# Substitutions in a minibinder against an Alteromonadaceae universal stress protein

The target is a universal stress protein from Alteromonadaceae.

Target sequence: MSNYKKILVAIDVNAPHESIIRKALAVSQSPDDLILMYTLLPTTHIQPYLYPMEYNAIDDSERMSLAHKKLSDIATEFGINEHNVFVKIGVAADEIKEMANEKNRDLIVIGTHGRSGIKLLLGSTANSVLHGVKQDVLAVRVHG

Starting binder: MSEKEYKLVLKEHAKVFREVLKEAKTKEEKAEIVDFALTIRNEIGVVYDAEMPPEDLYDYISLRLSVAEDPLVKKFLKRMKKFMEKLIAAQ

Predicted structure:
């Protein structure tokens, strides 16, 4: 049986996430061992495409609030304490590793996607997390 | 994805995002459309930079559509998905 007691589960609330959470629960001793995390992308990735008016209508506090509610609802659905959720804005891999260190996690659980193992390793959050990570990492294949 | 395909996908992404965002009525709708558009924009770059085929982007869009609940987000993703189908068929 797994000895993991402090598990960080990183999901995307706007992608399939059930299998990721189920795998994390399966290697845990209790749902209380889990914290859930979601990282939003900064709006700078689409600023060249926006008119000034549309950009001014984008509110990061509303993005954070919506994401937090979605993540809390997911936590409750799987029996995880709704207060063990964290939302960040930034580069997912960096935020995941920082959170794992700050919260003394012994396992990071993340999802992967795509039909090719090379895509999974070269350009995904999973690949970026592996660079410099100090914890064990469980990468859960997500089927579409 | 070729450089030509990449530029076409970026142009379509910007067009569809702008059109769908104009239809949004609430701050929540705008936030959700922005987040999905950001995620798709990021994946376009990943697929291009890693020299992956456009089918990988199509599959990614399809995955996002499978969990989308907001009608405007679905509209955005369906339009992007349909564009990718045409792009792949033209190979």
């Amino acid at each position: 049986m797994s000895n993991y007691k402090k598990i960080l589960v990183a999901i995307d609330v706007n992608a399939p996430h059930e299998s990721i959470i189920r795998k994390a629960l399966a290697v845990s001793q209790s749902p209380d061992d889990l914290i859930l995390m979601y990282t939003l992308l900064p709006t700078t990735h689409i600023q060249p495409y926006l008119y000034p008016m549309e950009y001014n209508a984008i509110d990061d506090s509303e993005r954070m609030s919506l994401a937090h509610k979605k993540l809390s609802d997911i936590a409750t659905e799987f029996g995880i304490n709704e207060h063990n959720v964290f939302v960040k804005i930034g580069v997912a891999a960096d935020e995941i590793k920082e959170m794992a260190n700050e919260k003394n996690r012994d396992l990071i659980v993340i999802g992967t996607h795509g039909r090719s193992g090379i895509k999974l390793l070269l350009g995904s959050t999973a690949n970026s997390v592996l660079h410099g990570v100090k914890q064990d990492v469980l990468a859960v294949r997500v089927h579409g | 994805m070729s450089e030509k395909e990449y530029k076409l996908v970026l142009k379509e992404h910007a067009k569809v995002f702008r059109e769908v965002l104009k239809e949004a009525k609430t701050k929540e709708e705008k936030a959700e459309i922005v987040d999905f558009a950001l995620t798709i924009r990021n994946e376009i770059g990943v697929v291009y930079d890693a020299e992956m085929p456009p089918e990988d982007l199509y599959d990614y869009i399809s995955l996002r559509l499978s969990v989308a609940e907001d009608p405007l987000v679905k509209k955005f993703l369906k339009r992007m998905k349909k564009f990718m189908e045409k792009l792949i068929a033209a190979q």

All structures and effects described here come from computational prediction, and no binding was measured.

## V34A, L38A and N42Q

Together, V34A, L38A and N42Q in binder helix 2 are predicted to weaken binding, so the starting design remains the current lead. L38 lies against target L41, P42, T43, H45 and I46, whereas alanine reaches only L41. A34 keeps target I58, and Q42 adds target H45. Lost nonpolar coverage at position 38 is the likeliest cause.

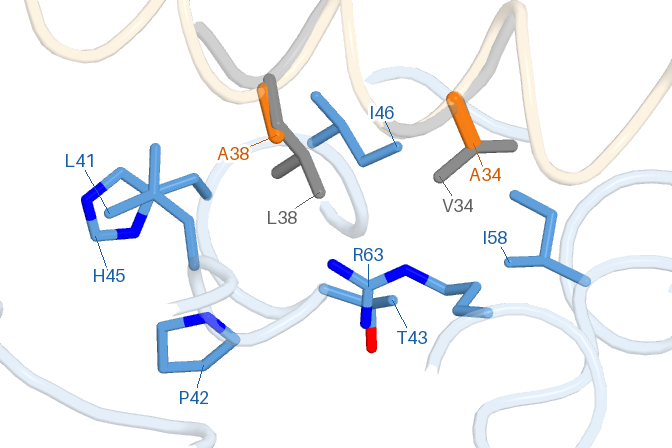
L38A and V34A near target L41, I46 and I58, with old side chains gray, new ones orange and target residues blue. In every panel, a dashed line is a polar contact in that particular model; the discussion ignores those that don't recur across predictions.

## V20I, F36N and N42Q

With V20I, F36N and N42Q, the modelled interaction gets stronger, and this design becomes the current lead. In helix 2, the longer Q42 keeps target L41 and also reaches G123, while N36 largely withdraws from target N14. Position 20, in helix 1, makes no lasting contact either way. N42Q also appeared in the previous design, and no substitution can be credited alone.

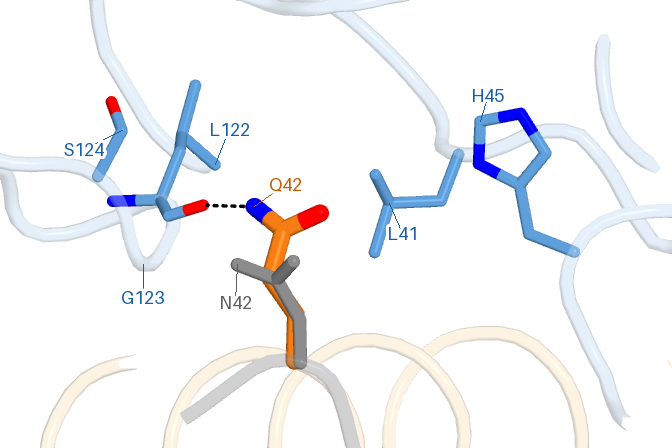
N42Q with target L41, H45 and G123.

## A14R, V34I and V67I

The combination of A14R, V34I and V67I leaves predicted affinity about level and is not kept. R14 and its helix 1 neighbors H13 and F17 engage target Y49. I34 retains target I58, and I67 in helix 3 adds target N14 to A15 and P16. Binder V46 loses target K119, and the extra contacts bring no net benefit.

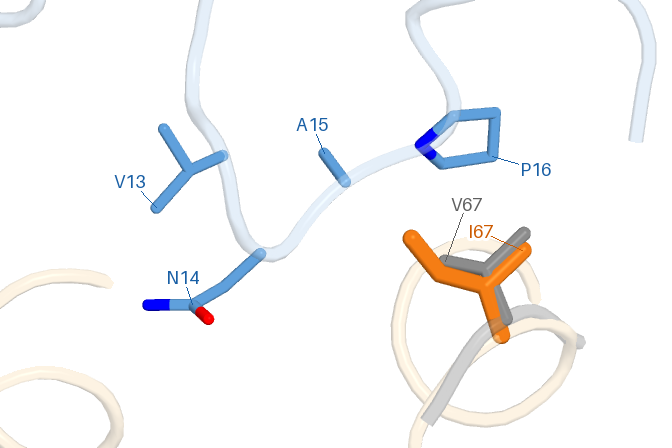
V67I with target N14, A15 and P16.

## D35Y, E43D, E55L and Y60R

Introducing D35Y, E43D, E55L and Y60R is expected to reduce affinity, and the current lead stands. In helix 2, Y35 touches more of the target but forfeits the salt bridge to R63, while the shorter D43 loses target K119. In helix 3, L55 stays beside target R115, but R60 exchanges target H113 and L121 for a hydrogen bond to S116. The binder shifts, possibly because these charged and aromatic anchors are gone.

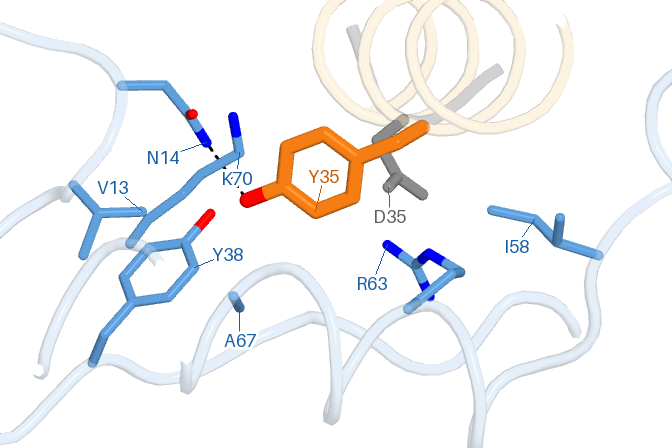
D35Y near target N14, R63 and K70, with the old binder superposed on the new pose.

## A14M, E32D, R41K and D59E

A14M, E32D, R41K and D59E are predicted to be harmless but bring no gain, and are not adopted. D32 in helix 2 preserves the salt bridge to target K70, suggesting that either acid serves. M14 and K41 reach target Y49, and K41 hydrogen-bonds to the target H45 backbone. Possibly offsetting this, E59 in helix 3 loses the salt bridge to target R115.

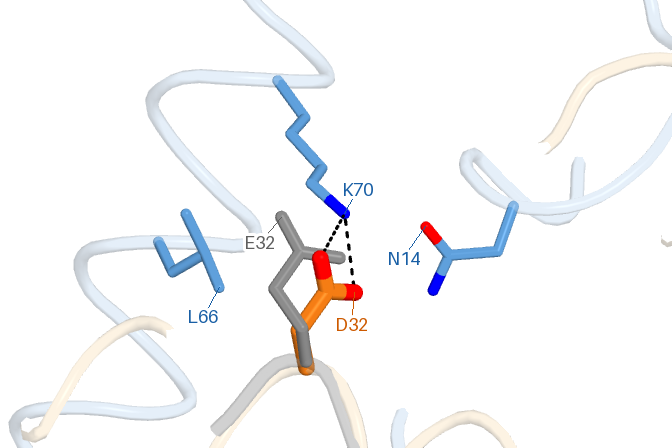
E32D with target N14, L66 and K70.

## F17M, A31D and E43N

The modelled interaction gets weaker with F17M, A31D and E43N, which are dropped. D31 in helix 2 hydrogen-bonds to target Y55 but sits near target E62, where like charges may repel. Uncharged N43 loses target K119, and M17 in helix 1 trades target Y51 and Y55 for L50.

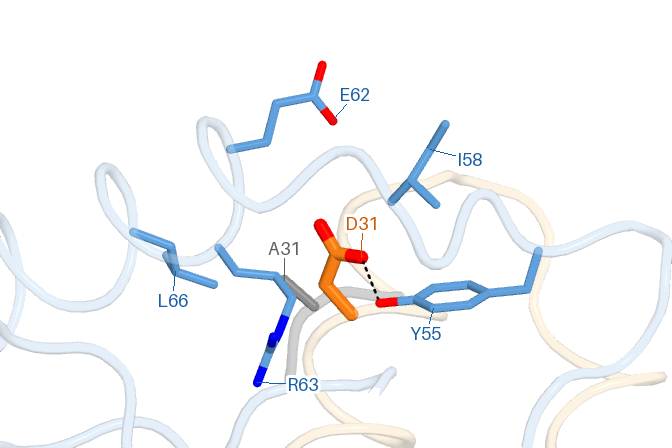
A31D with target Y55, E62 and R63.

## L10H, E32Y, L38E and V67L

L10H, E32Y, L38E and V67L are predicted to weaken binding sharply and are discarded. The binder cannot be placed reliably, so its new contacts are unknown. In the current lead, L10 is off the interface, E32 pairs with target K70, and V67 covers target A15 and P16. L38 meets target L41 and I46, a nonpolar patch that probably accepts a carboxylate poorly.

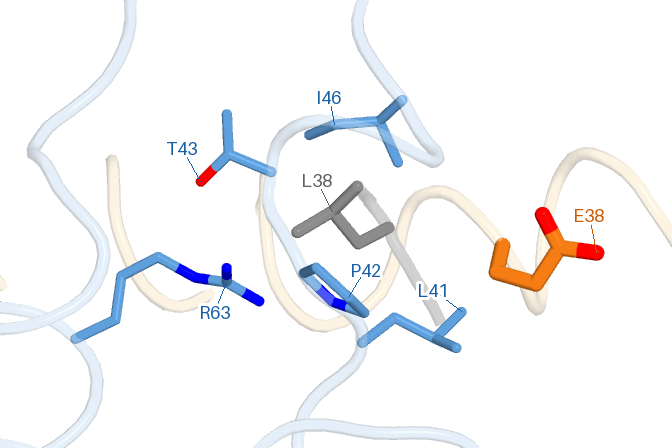
L38E with target L41, T43 and I46.

## L21Y, L38I, E55I and R64Q

A large drop in affinity is expected from L21Y, L38I, E55I and R64Q, leaving the current lead unchanged. Q64 in helix 3 still touches target N14 but cannot form the salt bridge to target D12, the clearest loss. Y21 in helix 1 moves from target E54 to Y55. I38 and I55 keep their partners, although β-branched residues may suit these helices less well.

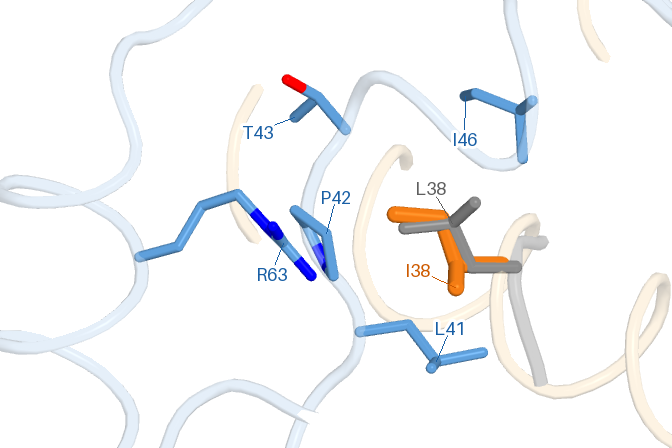
L38I with target L41, T43 and I46.

## A14L, Y60V and R64S

A14L, Y60V and R64S are predicted to be very harmful and are not carried forward. L14 gains target Y49, but both helix 3 side chains shrink. V60 keeps target H113 without the hydrogen bond to the L121 backbone, and S64 loses target D12. The binder repositions, which suggests that these two positions help seat helix 3.

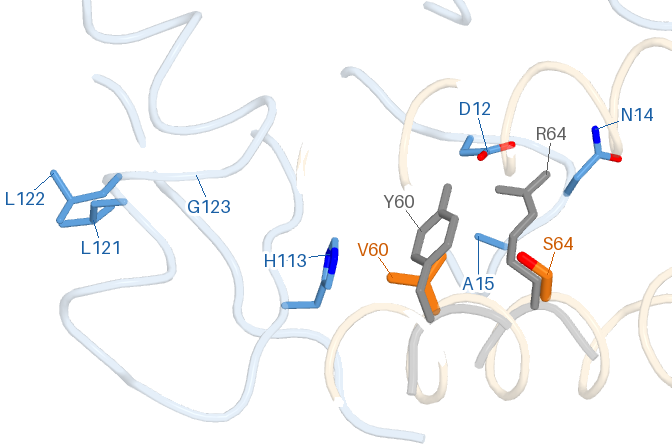
Y60V and R64S with target D12, N14, H113 and L121.

## L21M, N36R, P53I and E55I

Combining L21M, N36R, P53I and E55I is expected to reduce affinity, so the current lead stays. R36 hydrogen-bonds to target N14 but brings positive charge close to target K70, a plausible penalty. M21 loses target E54. I53, in the loop before helix 3, finds no stable partner, and I55 remains against target R115.

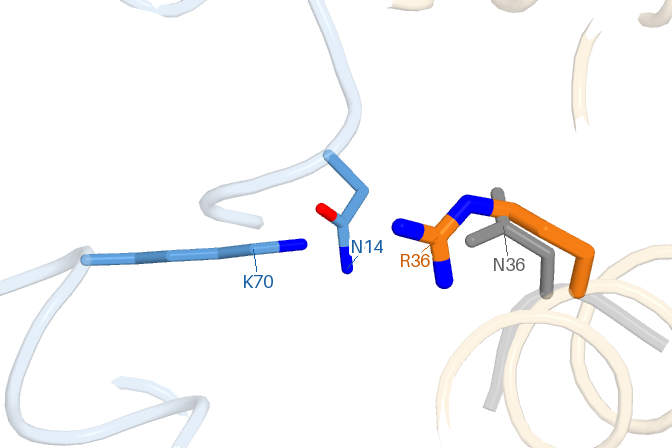
N36R with target N14 and K70.

## R18I, E32L, E43D and D56R

With R18I, E32L, E43D and D56R, the modelled interaction weakens, and the design is set aside. In helix 3, D56 hydrogen-bonds to target S116 and pairs with K119; arginine does neither. L32 loses target L66 and K70, D43 again misses target K119, and I18 in helix 1 stays peripheral. The pose changes, plausibly because the acids no longer hold the target lysines.

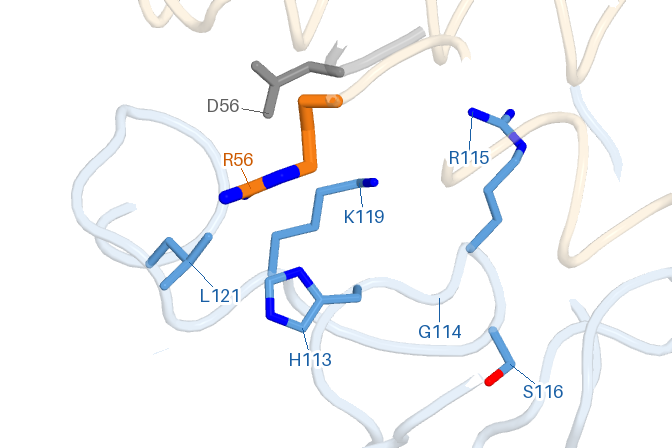
D56R with target R115, S116 and K119.

## A31R, D56M and L63V

A31R, D56M and L63V are predicted to weaken binding greatly and are rejected. R31 gains a salt bridge to target E62, but M56 gives up target S116 and K119 for L121 and G123. The smaller V63 in helix 3 keeps target P16 and swaps V142 for G144. The binder again shifts when D56 is replaced, suggesting that this acid helps fix its position.

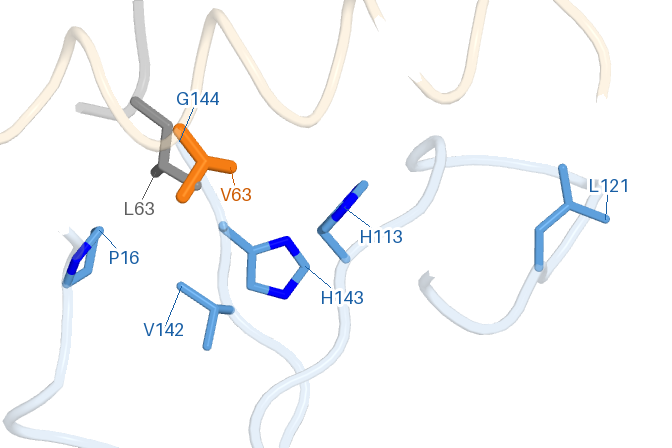
L63V with target P16, V142 and G144.

## V34I, R41K, V46E and Y60F

V34I, R41K, V46E and Y60F are expected to enhance affinity, and this design becomes the current lead. E46 in helix 2 turns a nonpolar contact with target K119 into a salt bridge and also touches S124. F60 loses the backbone hydrogen bond but keeps a ring against target H113 and L121. I34 moves from target I58 to R63, and K41 engages the target H45 backbone and Y49. V34I and R41K each appeared earlier in neutral designs, which points toward E46 or F60 without isolating either.

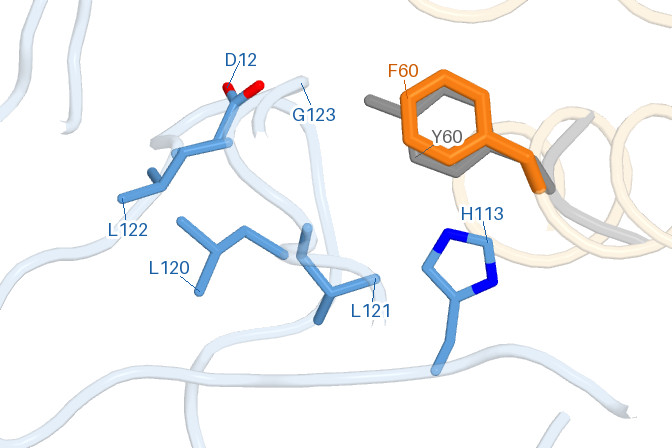
Y60F with target H113 and L121.

## A14D, N36F, E55M and D59N

Binding is predicted to weaken with A14D, N36F, E55M and D59N, and the current lead is retained. D14 draws away from target Y49, whose ring may suit a nonpolar neighbor better. Nearby, binder R18 and K22 lose target M53. M55 and N59 both release target R115, while the restored F36 regains target N14.

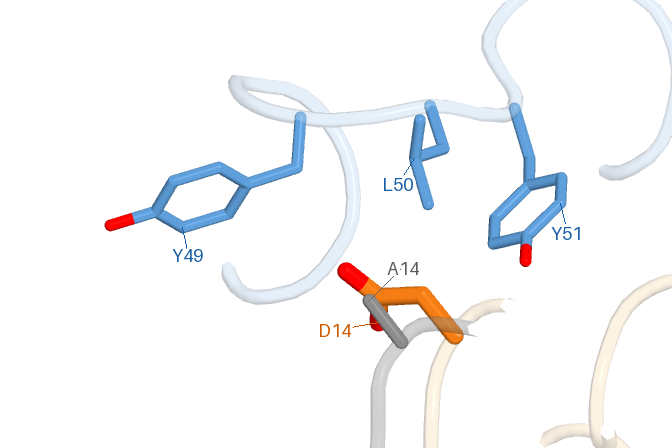
A14D with target Y49, L50 and Y51.

## E32R, K41P, E46D and R64H

The modelled interaction becomes much weaker with E32R, K41P, E46D and R64H, and none is kept. R32, the shorter D46 and H64 lose their salt bridges to target K70, K119 and D12, respectively. P41 gives up target H45 and Y49, and proline probably distorts helix 2. H64 hydrogen-bonds to the target N14 backbone, but this does not appear to compensate.

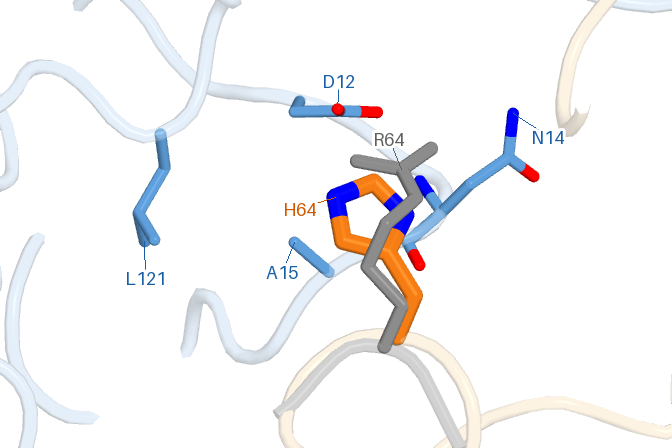
R64H with target D12, N14 and A15.

## K27V, E32A and R64T

K27V, E32A and R64T are predicted to be harmful, so the current lead holds. Each removes a salt bridge: V27 in helix 2 merely touches target E62, A32 no longer reaches target K70, and T64 loses target D12. Binder E43 also loses its pairing with target K119. Reduced charge complementarity is the likely explanation.

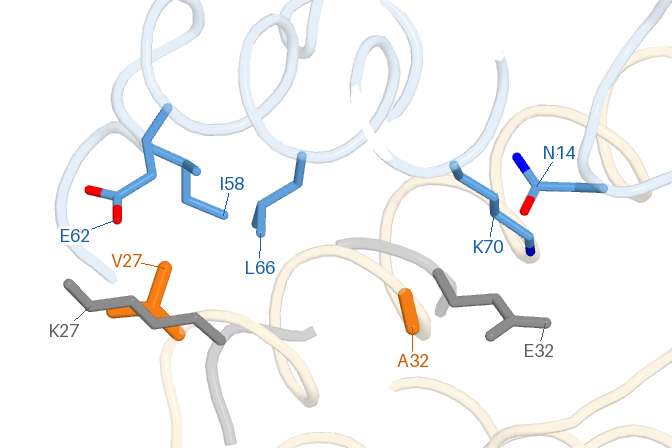
K27V and E32A with target I58, E62 and K70.

## K27S, E55K and D59N

K27S, E55K and D59N leave expected affinity essentially unchanged and are not adopted. S27 replaces the salt bridge to target E62 with a hydrogen bond, and K55 and N59 both leave target R115. These charge pairs therefore seem dispensable, so losing R115 probably does not alone explain the earlier design containing A14D.

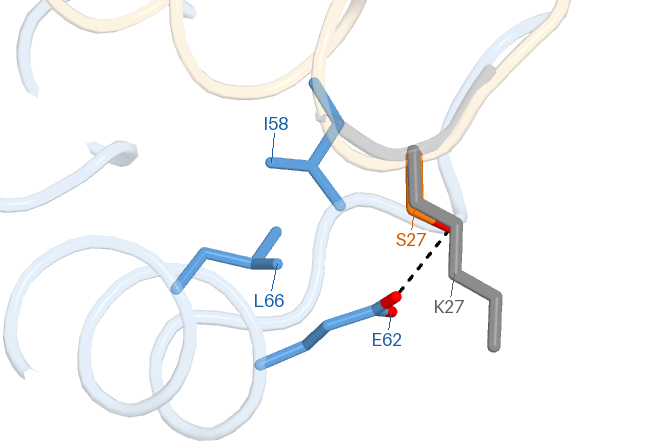
K27S with target I58, E62 and L66.

## Final design

The best design carries V20I, F36N and N42Q, followed by V34I, R41K, V46E and Y60F. It is predicted to bind much more strongly than the starting binder, with a confidently modelled interface.

Final binder: MSEKEYKLVLKEHAKVFREILKEAKTKEEKAEIIDNALTIKQEIGEVYDAEMPPEDLYDFISLRLSVAEDPLVKKFLKRMKKFMEKLIAAQ

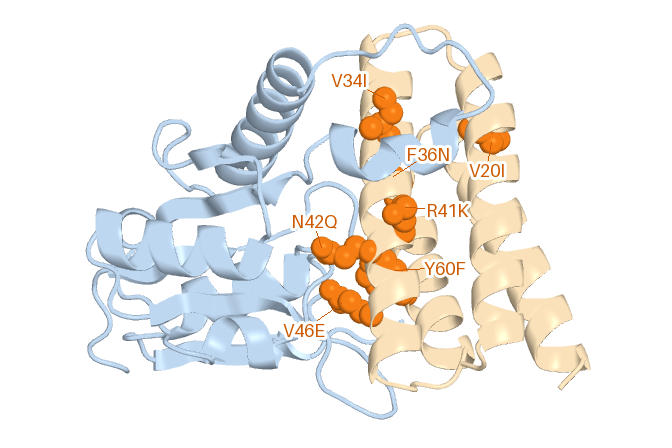
The final complex, with the target pale blue, the binder pale orange and side chains that differ from the start as orange spheres.

## What the predictions favor

Because substitutions were always combined, these preferences are inferences. The predictions favor arginine at binder position 64, opposite target D12; every design replacing it has lower predicted affinity. They favor acids at 32 and 35, facing target K70 and R63, and at 43, 46 and 56, facing the target loop around K119. Either acid suits position 32, whereas 43 and 46 appear to need the reach of glutamate.

Nonpolar contact is best supplied by leucine at 38 against target L41 and I46, an aromatic ring at 60 against target H113 and L121, and L63 and V67 over target P16. Binder H13, A14, F17 and K41 gather around target Y49, although enlarging position 14 shows no gain. The salt bridges from binder positions 27 and 59 seem optional.

The predictions disfavor shrinking positions 38, 60 or 64, placing an acid at 14 or 38, introducing proline into helix 2, and bringing like charges near target E62 or K70.